Target, a TlpA family protein disulfide reductase from Aquimarina: MKTSILYLLLFISYFISFSQPNVEQLMKSEKVRSYIGKKLPSMNQFTLEGEIYNAAKSNGKPTLINFWFIHCKPCVDEMPYLNKLKEKYDGRMNFISMTFDNEINLREFLKTHKFNFTHVSTDTNYINEIGVRFFPKNVLLDKNGIVKVVTEGIPDFKDAHGNTLINLGIERFETYLNELFD

Starting binder, a nanobody (VHH): QVQLVESGGGLVQAGGSLRLSCAASESISSFIVVGWFRQAPGPEREFVATIIGPGINTYYRNSVKGRFTISRDNAKNTVYLQMNNMKPEDTAVYYCAASNAFDREKPEFFLYWGQGTQVTVSS

Here is the predicted structure of the unmutated complex.
Amino acid sequence: MKTSILYLLLFISYFISFSQPNVEQLMKSEKVRSYIGKKLPSMNQFTLEGEIYNAAKSNGKPTLINFWFIHCKPCVDEMPYLNKLKEKYDGRMNFISMTFDNEINLREFLKTHKFNFTHVSTDTNYINEIGVRFFPKNVLLDKNGIVKVVTEGIPDFKDAHGNTLINLGIERFETYLNELFD
Amino acid sequence: QVQLVESGGGLVQAGGSLRLSCAASESISSFIVVGWFRQAPGPEREFVATIIGPGINTYYRNSVKGRFTISRDNAKNTVYLQMNNMKPEDTAVYYCAASNAFDREKPEFFLYWGQGTQVTVSS
Repeated sequence: MKTSILYLLLFISYFISFSQPNVEQLMKSEKVRSYIGKKLPSMNQFTLEGEIYNAAKSNGKPTLINFWFIHCKPCVDEMPYLNKLKEKYDGRMNFISMTFDNEINLREFLKTHKFNFTHVSTDTNYINEIGVRFFPKNVLLDKNGIVKVVTEGIPDFKDAHGNTLINLGIERFETYLNELFD
Repeated sequence: QVQLVESGGGLVQAGGSLRLSCAASESISSFIVVGWFRQAPGPEREFVATIIGPGINTYYRNSVKGRFTISRDNAKNTVYLQMNNMKPEDTAVYYCAASNAFDREKPEFFLYWGQGTQVTVSS
């Protein structure tokens, strides 16, 4: 009886300890990863310029879709990398930003932040349906609109003085882009 | 280091109102989602209401829709739950929760929790 109570208490404590979410495991189980080899759900959405964008419809070019929001510090910190990546591949890829921030706040943010992507203010229902849980998220579509890569933010490498090595982060991220052009 | 502290709980008559407050130790605008869960005597915490983003994307448990209103005041780093037309079934410990993960209602995606405040609705 005493031994059984002790094992029960240890079991309860052990079980309680393992009930806490593991962020890394939650990130790996994100529903958006289940779209690899498939198209994203079809939804017509409007860019800030008033044009229709639909991730399920291809224009014959690979696409990078960046999922972000205004108050996401790591999202904002990677924008210089994203801008440089776009500059390098402009004309060869589509570069789409998707955020659940509303259009008014997005336009205000862009007055003071350089982010040279095509911007879509999307419904939180779309984000919920595709299952992006953690930000930033980069989704790479091939020329047929098929999801090839789902990855986190661009790697942030720093030198011994803490300075960002922007070209190294971009070079590491470019290994994913090779899958899109073949 | 993120601390969430609930207040405003207490005893209320059926049909009455209470307003819960949740003070955050850090800017609530840096979280993807903030909201409220509750736990009655018994097994599980249940979703009550959440706000995603700057406050126009609100989601409610069906049983509280039209009676409860979640809101936020970024300047005060505070989240509110206005509870109107309260029923005995609303009796629970109410928890403030927040997360850097996007989810409307699943408690496993909420990374930060308050200590809870008791709400009791007498018939």

The site combines a loop surface rich in aromatics (target Phe69, His71, Phe100 and Arg133 to Phe135) with helical residues, including Leu26, Thr124, Asn125, Ile127 and Asn128. The binder's CDR3 supplies most of the contacts, CDR1 lies against the aromatic residues, and CDR2 meets target Thr124. Numbering is sequential along each chain and follows no antibody scheme.

All structures and outcomes here are computed, and none has been tested by experiment. Each mutant is made from the best design so far, called the parent.

## Mutant 1

Against the parent, Arg104Phe/Lys106Glu is predicted to leave binding about the same. In CDR3, Phe104 keeps the arginine's contact with target Asn128 but loses its hydrogen bond to Asn125. Glu106 removes a positive charge near target Arg133 without forming a steady contact. A loss and a gain may cancel, and the parent stays.

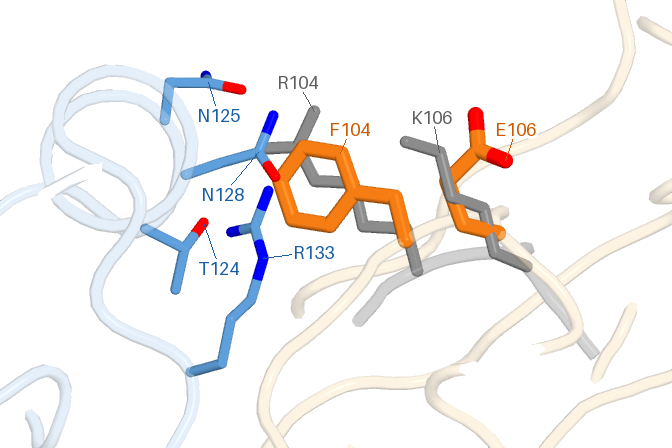
Arg104Phe/Lys106Glu near target Thr124, Asn125, Asn128 and Arg133, with old side chains gray, new ones orange and target residues blue. Each close-up shows one of several predicted models, with close polar atoms joined by dashes; the text follows the consensus of the predictions, so the two can differ.

## Mutant 2

Ser30Gln/Arg104His loosens the binder's predicted hold. CDR1 position 30 only grazes target Phe69 and His71, before and after. The shorter His104 loses target Asn125 and hardly reaches Asn128, which probably outweighs a new contact between binder Phe109 and target Phe134.

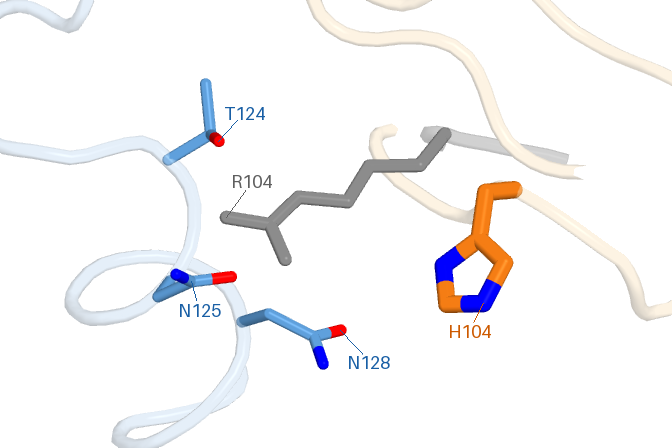
Arg104His beside target Thr124, Asn125 and Asn128.

## Mutant 3

Arg104Phe/Phe109Leu/Leu111Val is modelled as weaker than the parent. Phe104 again gives up target Asn125. Leu109 still rests against target Leu26 and Arg133, while Val111 trades target Val23 for Pro21 and a backbone hydrogen bond to Gln20. The cost cannot be assigned to any one of these CDR3 changes.

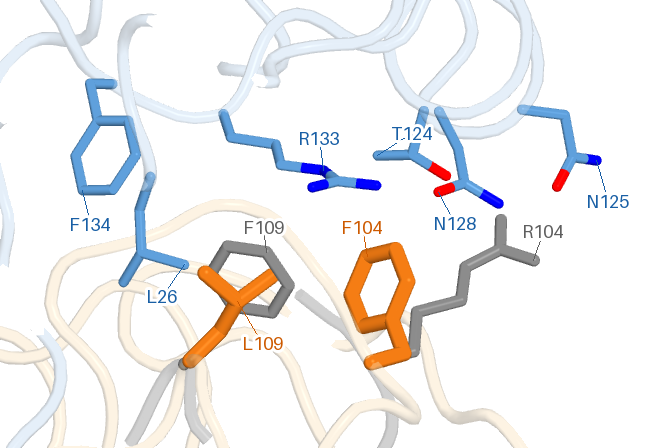
Phe109Leu and Arg104Phe with target Leu26, Thr124, Asn125, Asn128, Arg133 and Phe134.

## Mutant 4

The binder carrying Ala101Tyr/Phe102Trp/Arg104Thr shows a large loss of predicted affinity and cannot be placed reliably on the target. In the parent, Ala101 touches target Phe134, and Phe102 nestles among target Phe100, Thr124, Ile127, Asn128, Arg133 and Phe135. Larger side chains may not fit here, although the loss of Arg104 could also contribute.

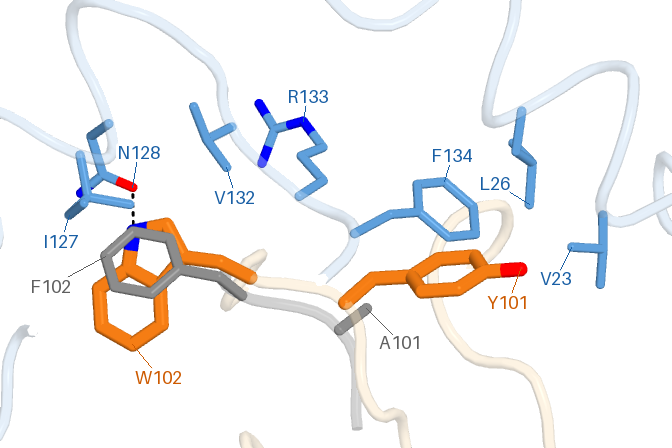
Phe102Trp and Ala101Tyr near target Leu26, Ile127, Asn128, Arg133 and Phe134.

## Mutant 5

Here Asp103Ala/Lys106Glu/Leu111Val raises predicted binding. Ala103 gives up the salt bridge to target Arg133, and Glu106 takes it over, turning a like-charge encounter into an attraction. Val111 leaves target Val23 and only brushes Pro21. The new charge arrangement is a plausible source of the gain, and this mutant becomes the parent.

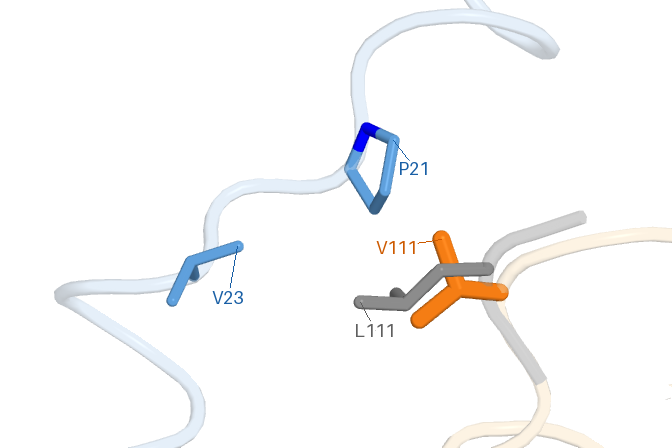
Leu111Val beside target Pro21 and Val23.

## Mutant 6

Arg104Phe alone is predicted to make a far poorer binder. The ring still meets target Asn128 but cannot hydrogen-bond to Asn125, and a new contact between binder Ile52 and target Phe100 does not compensate. This polar patch appears to need more than bulk, which suggests that Lys106Glu masked a cost in mutant 1.

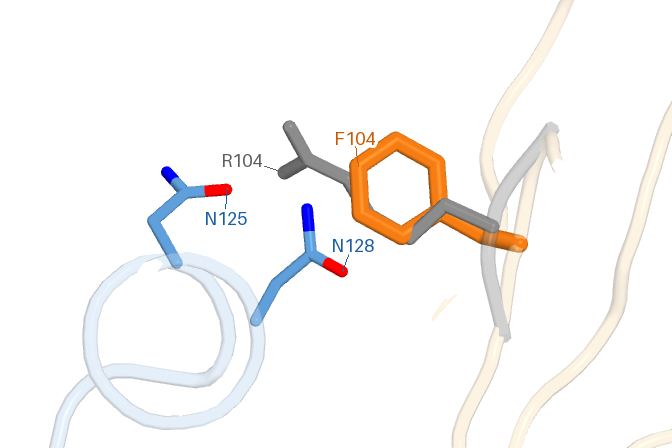
Arg104Phe beside target Asn125 and Asn128.

## Mutant 7

Ile28Leu leaves the predicted hold essentially as it was. Neither isomer makes steady contact with the target from this CDR1 position, and the change is not kept.

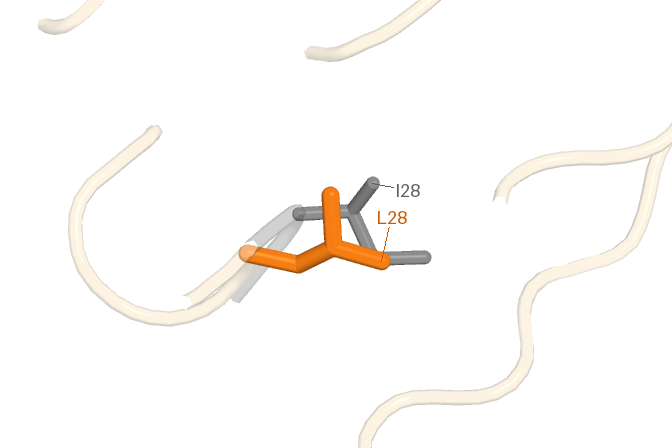
Ile28Leu, with no target residue close enough to draw.

## Mutant 8

Ser29Phe/Pro107Ile is computed to bind more strongly than the parent. In CDR1, Phe29 lies against target His71, which the serine scarcely reached in this parent. CDR3 position 107 has no steady contact either way, but nearby Phe109 gains target Phe134. Ring contact and altered loop shape could each help, and both changes are carried forward.

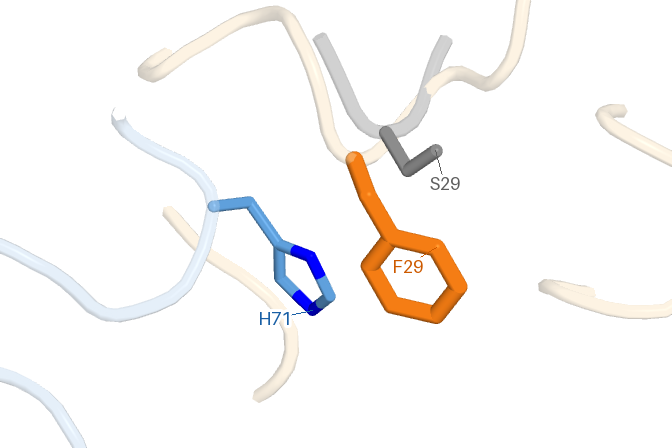
Ser29Phe beside target His71.

## Mutant 9

The binder carrying Ile56Gly/Phe109Leu shows no real change in predicted affinity. CDR2 position 56 stays clear of the target. Leu109 keeps target Leu26 and Arg133 but loses Phe134, so a smaller hydrophobic side chain seems adequate. The parent is retained.

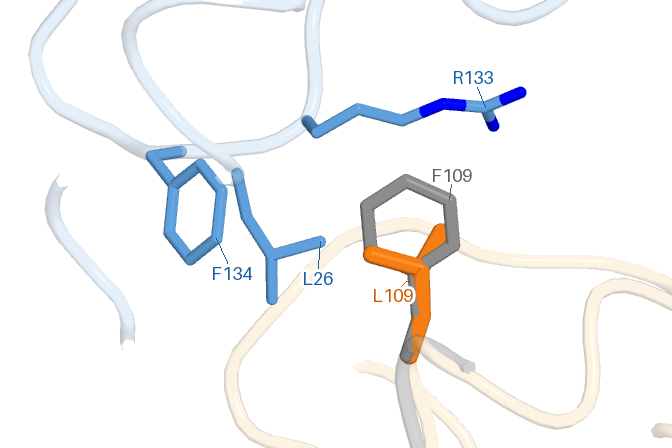
Phe109Leu with target Leu26, Arg133 and Phe134.

## Mutant 10

Here Val34Met raises predicted binding. Neither side chain at this CDR1 position makes steady contact with the target, so contacts do not explain the gain. Methionine may support the binding loops from within the nanobody. This mutant becomes the parent.

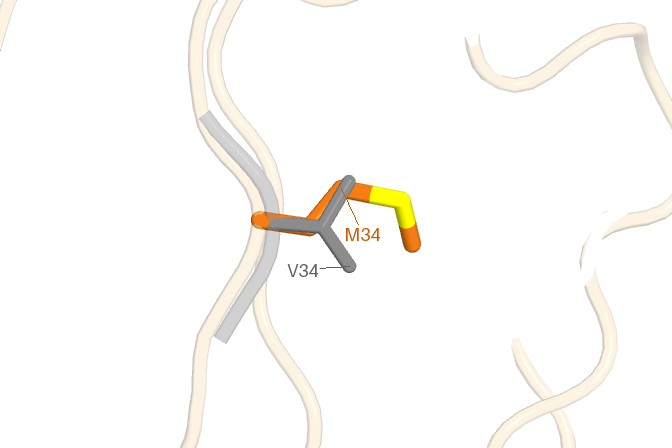
Val34Met, with no target residue close enough to draw.

## Mutant 11

Phe29Thr/Arg104Asn is predicted to leave a far poorer binder. Thr29 all but loses target His71. In this parent, Arg104 hydrogen-bonds to target Asn125 and to both the side chain and backbone of Thr124, whereas the shorter Asn104 bonds only to Asn128. Either loss could contribute.

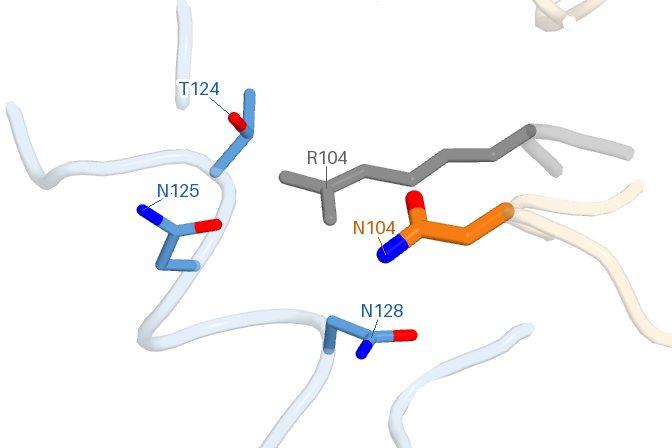
Arg104Asn beside target Thr124, Asn125 and Asn128.

## Mutant 12

Ala103Asp leaves the modelled hold much looser. The restored aspartate regains its salt bridge to target Arg133, but binder Glu106 loses its own, and Arg104 loses its bond to the backbone of target Thr124. The two acids apparently compete for one arginine, consistent with the unpaired Glu106 of mutant 1. A new salt bridge can thus cost more than it brings.

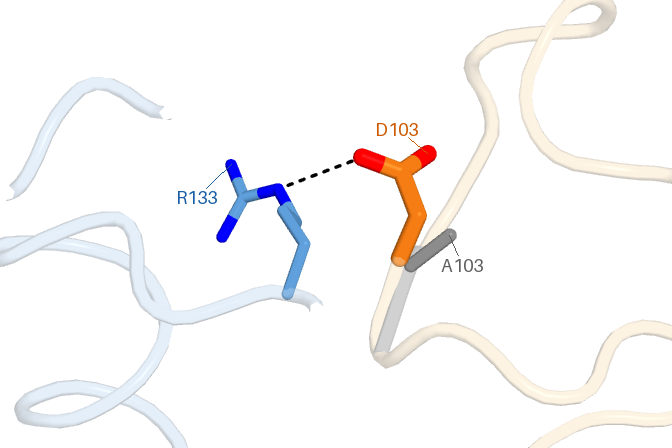
Ala103Asp beside target Arg133.

## Mutant 13

Glu108Ile and the parent are roughly equivalent in predicted binding. The glutamate only skims target Leu26, while isoleucine settles against Leu26 and Pro21. Neighboring Phe109 loses target Phe134, however, perhaps offsetting the added hydrophobic contact. The change is not kept.

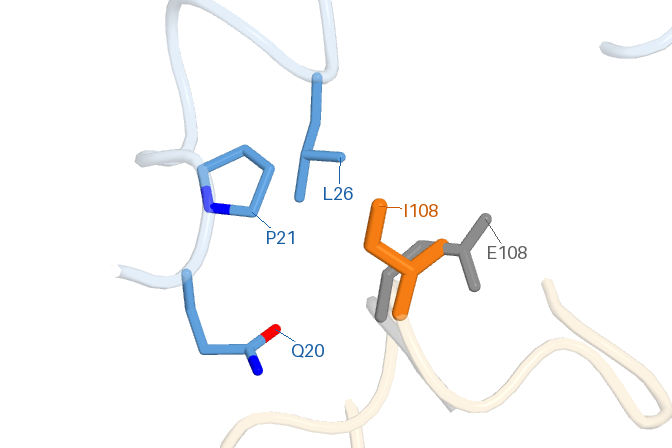
Glu108Ile near target Gln20, Pro21 and Leu26.

## Mutant 14

The binder carrying Arg104Glu shows a loss of predicted affinity. Like asparagine, glutamate hydrogen-bonds to target Asn128 but misses Thr124 and Asn125. Polarity alone seems insufficient, and arginine's reach and hydrogen-bond donors probably explain its advantage.

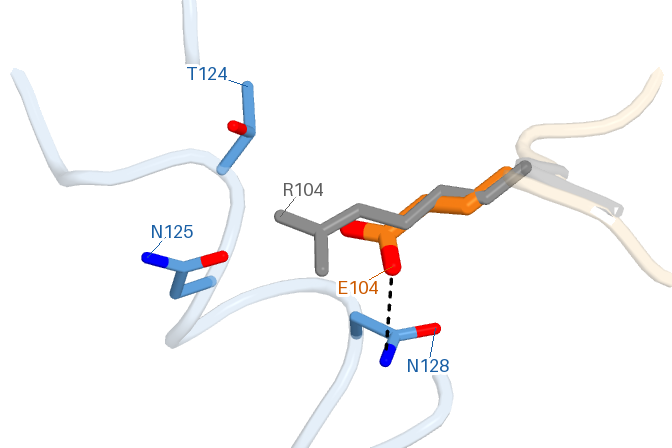
Arg104Glu beside target Thr124, Asn125 and Asn128.

## Mutant 15

Here Phe29Arg/Phe102Ala/Phe109Trp sharply lowers predicted binding. Arg29 makes little contact with target His71, while Trp109 keeps its predecessor's partners and adds target Glu30. Ala102 preserves the backbone hydrogen bonds to target Arg133 but loses all the ring's packing, and binder Arg104 loses its bond to the Thr124 backbone. The emptied pocket is the likeliest cause, though it is not tested alone.

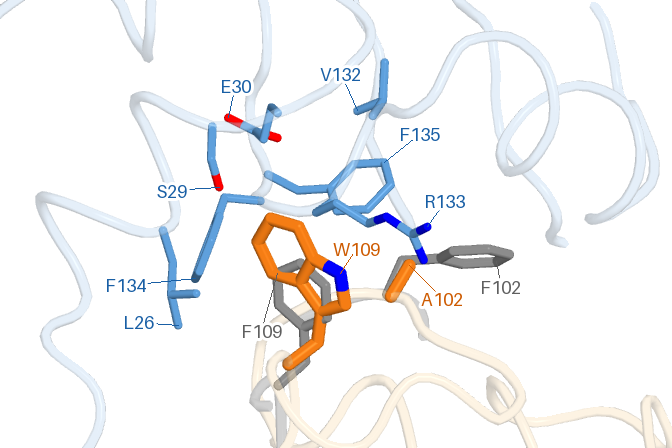
Phe102Ala and Phe109Trp with target Leu26, Glu30, Arg133, Phe134 and Phe135.

## Mutant 16

Ile32Thr/Phe102Glu/Glu106Val is predicted to make a far poorer binder, with no dependable position on the target. In the parent, Ile32 lies against target Phe69, Phe100 and Phe135, Phe102 fills its largely hydrophobic pocket, and Glu106 pairs with target Arg133. The changes put polar groups against nonpolar surfaces and remove the charge partner, so each could be harmful.

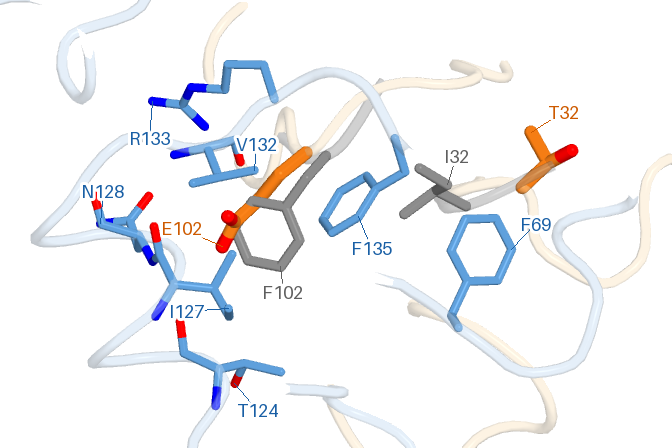
Phe102Glu and Ile32Thr, laid onto the parent's pose, near target Phe69, Thr124, Ile127, Arg133 and Phe135.

## Mutant 17

Ile56Val leaves the predicted hold about as it was. It removes only a glancing contact with target Asn102, in keeping with the tolerance of glycine here in mutant 9. The parent stays.

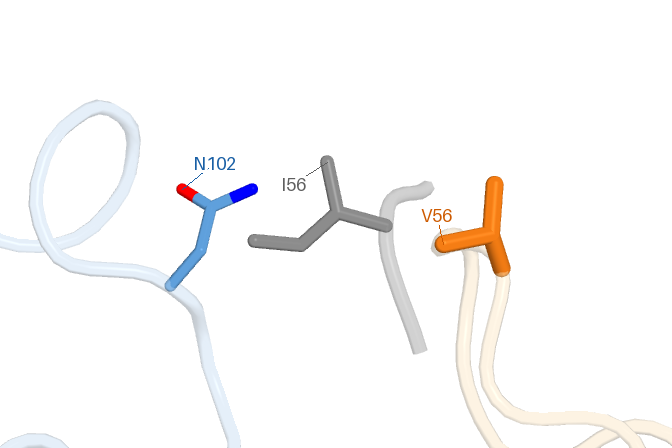
Ile56Val near target Asn102.

## The resulting design and its interface

The best design overall is mutant 10, which carries Ser29Phe/Val34Met/Asp103Ala/Lys106Glu/Pro107Ile/Leu111Val. It is predicted to bind far better than the starting nanobody, and its interface is modelled with confidence.

Final sequence: QVQLVESGGGLVQAGGSLRLSCAASESIFSFIVMGWFRQAPGPEREFVATIIGPGINTYYRNSVKGRFTISRDNAKNTVYLQMNNMKPEDTAVYYCAASNAFAREEIEFFVYWGQGTQVTVSS

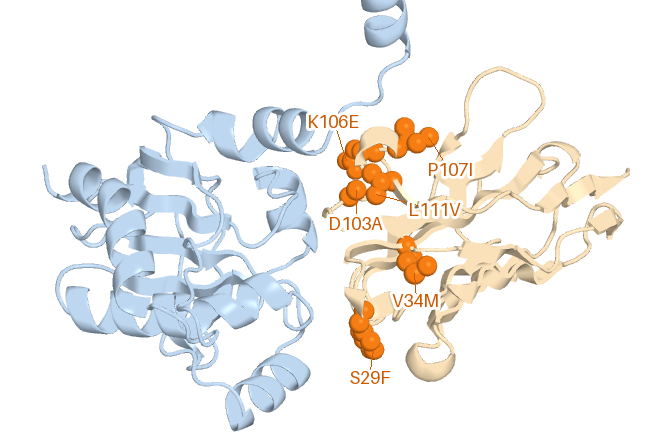
The final complex, with the target pale blue, the binder pale orange and side chains that differ from the start as orange spheres.

The predictions favor a hydrophobic center with precisely placed polar partners. Binder Phe102 fills the pocket between target Phe100, Ile127 and Phe135, while its backbone bonds to Arg133. Every mutant replacing it fares far worse, although each carries other changes. Arg104 supplies a long hydrogen-bond donor for target Thr124 and Asn125, and aromatic or shorter polar substitutes are disfavored. Target Arg133 is best met by an acid at binder position 106, with alanine at 103.

Around this center, the favored design sets an aromatic ring at 29 against target His71, Ile32 against the phenylalanine cluster, a small Ala101 beside Phe134 and a hydrophobic residue at 109 against Leu26. Met34 helps without touching the target, while positions 28, 56 and 108 tolerate the changes tried. The predictions argue against resizing or charging position 102, giving up Arg104, or offering target Arg133 a competing acid at 103.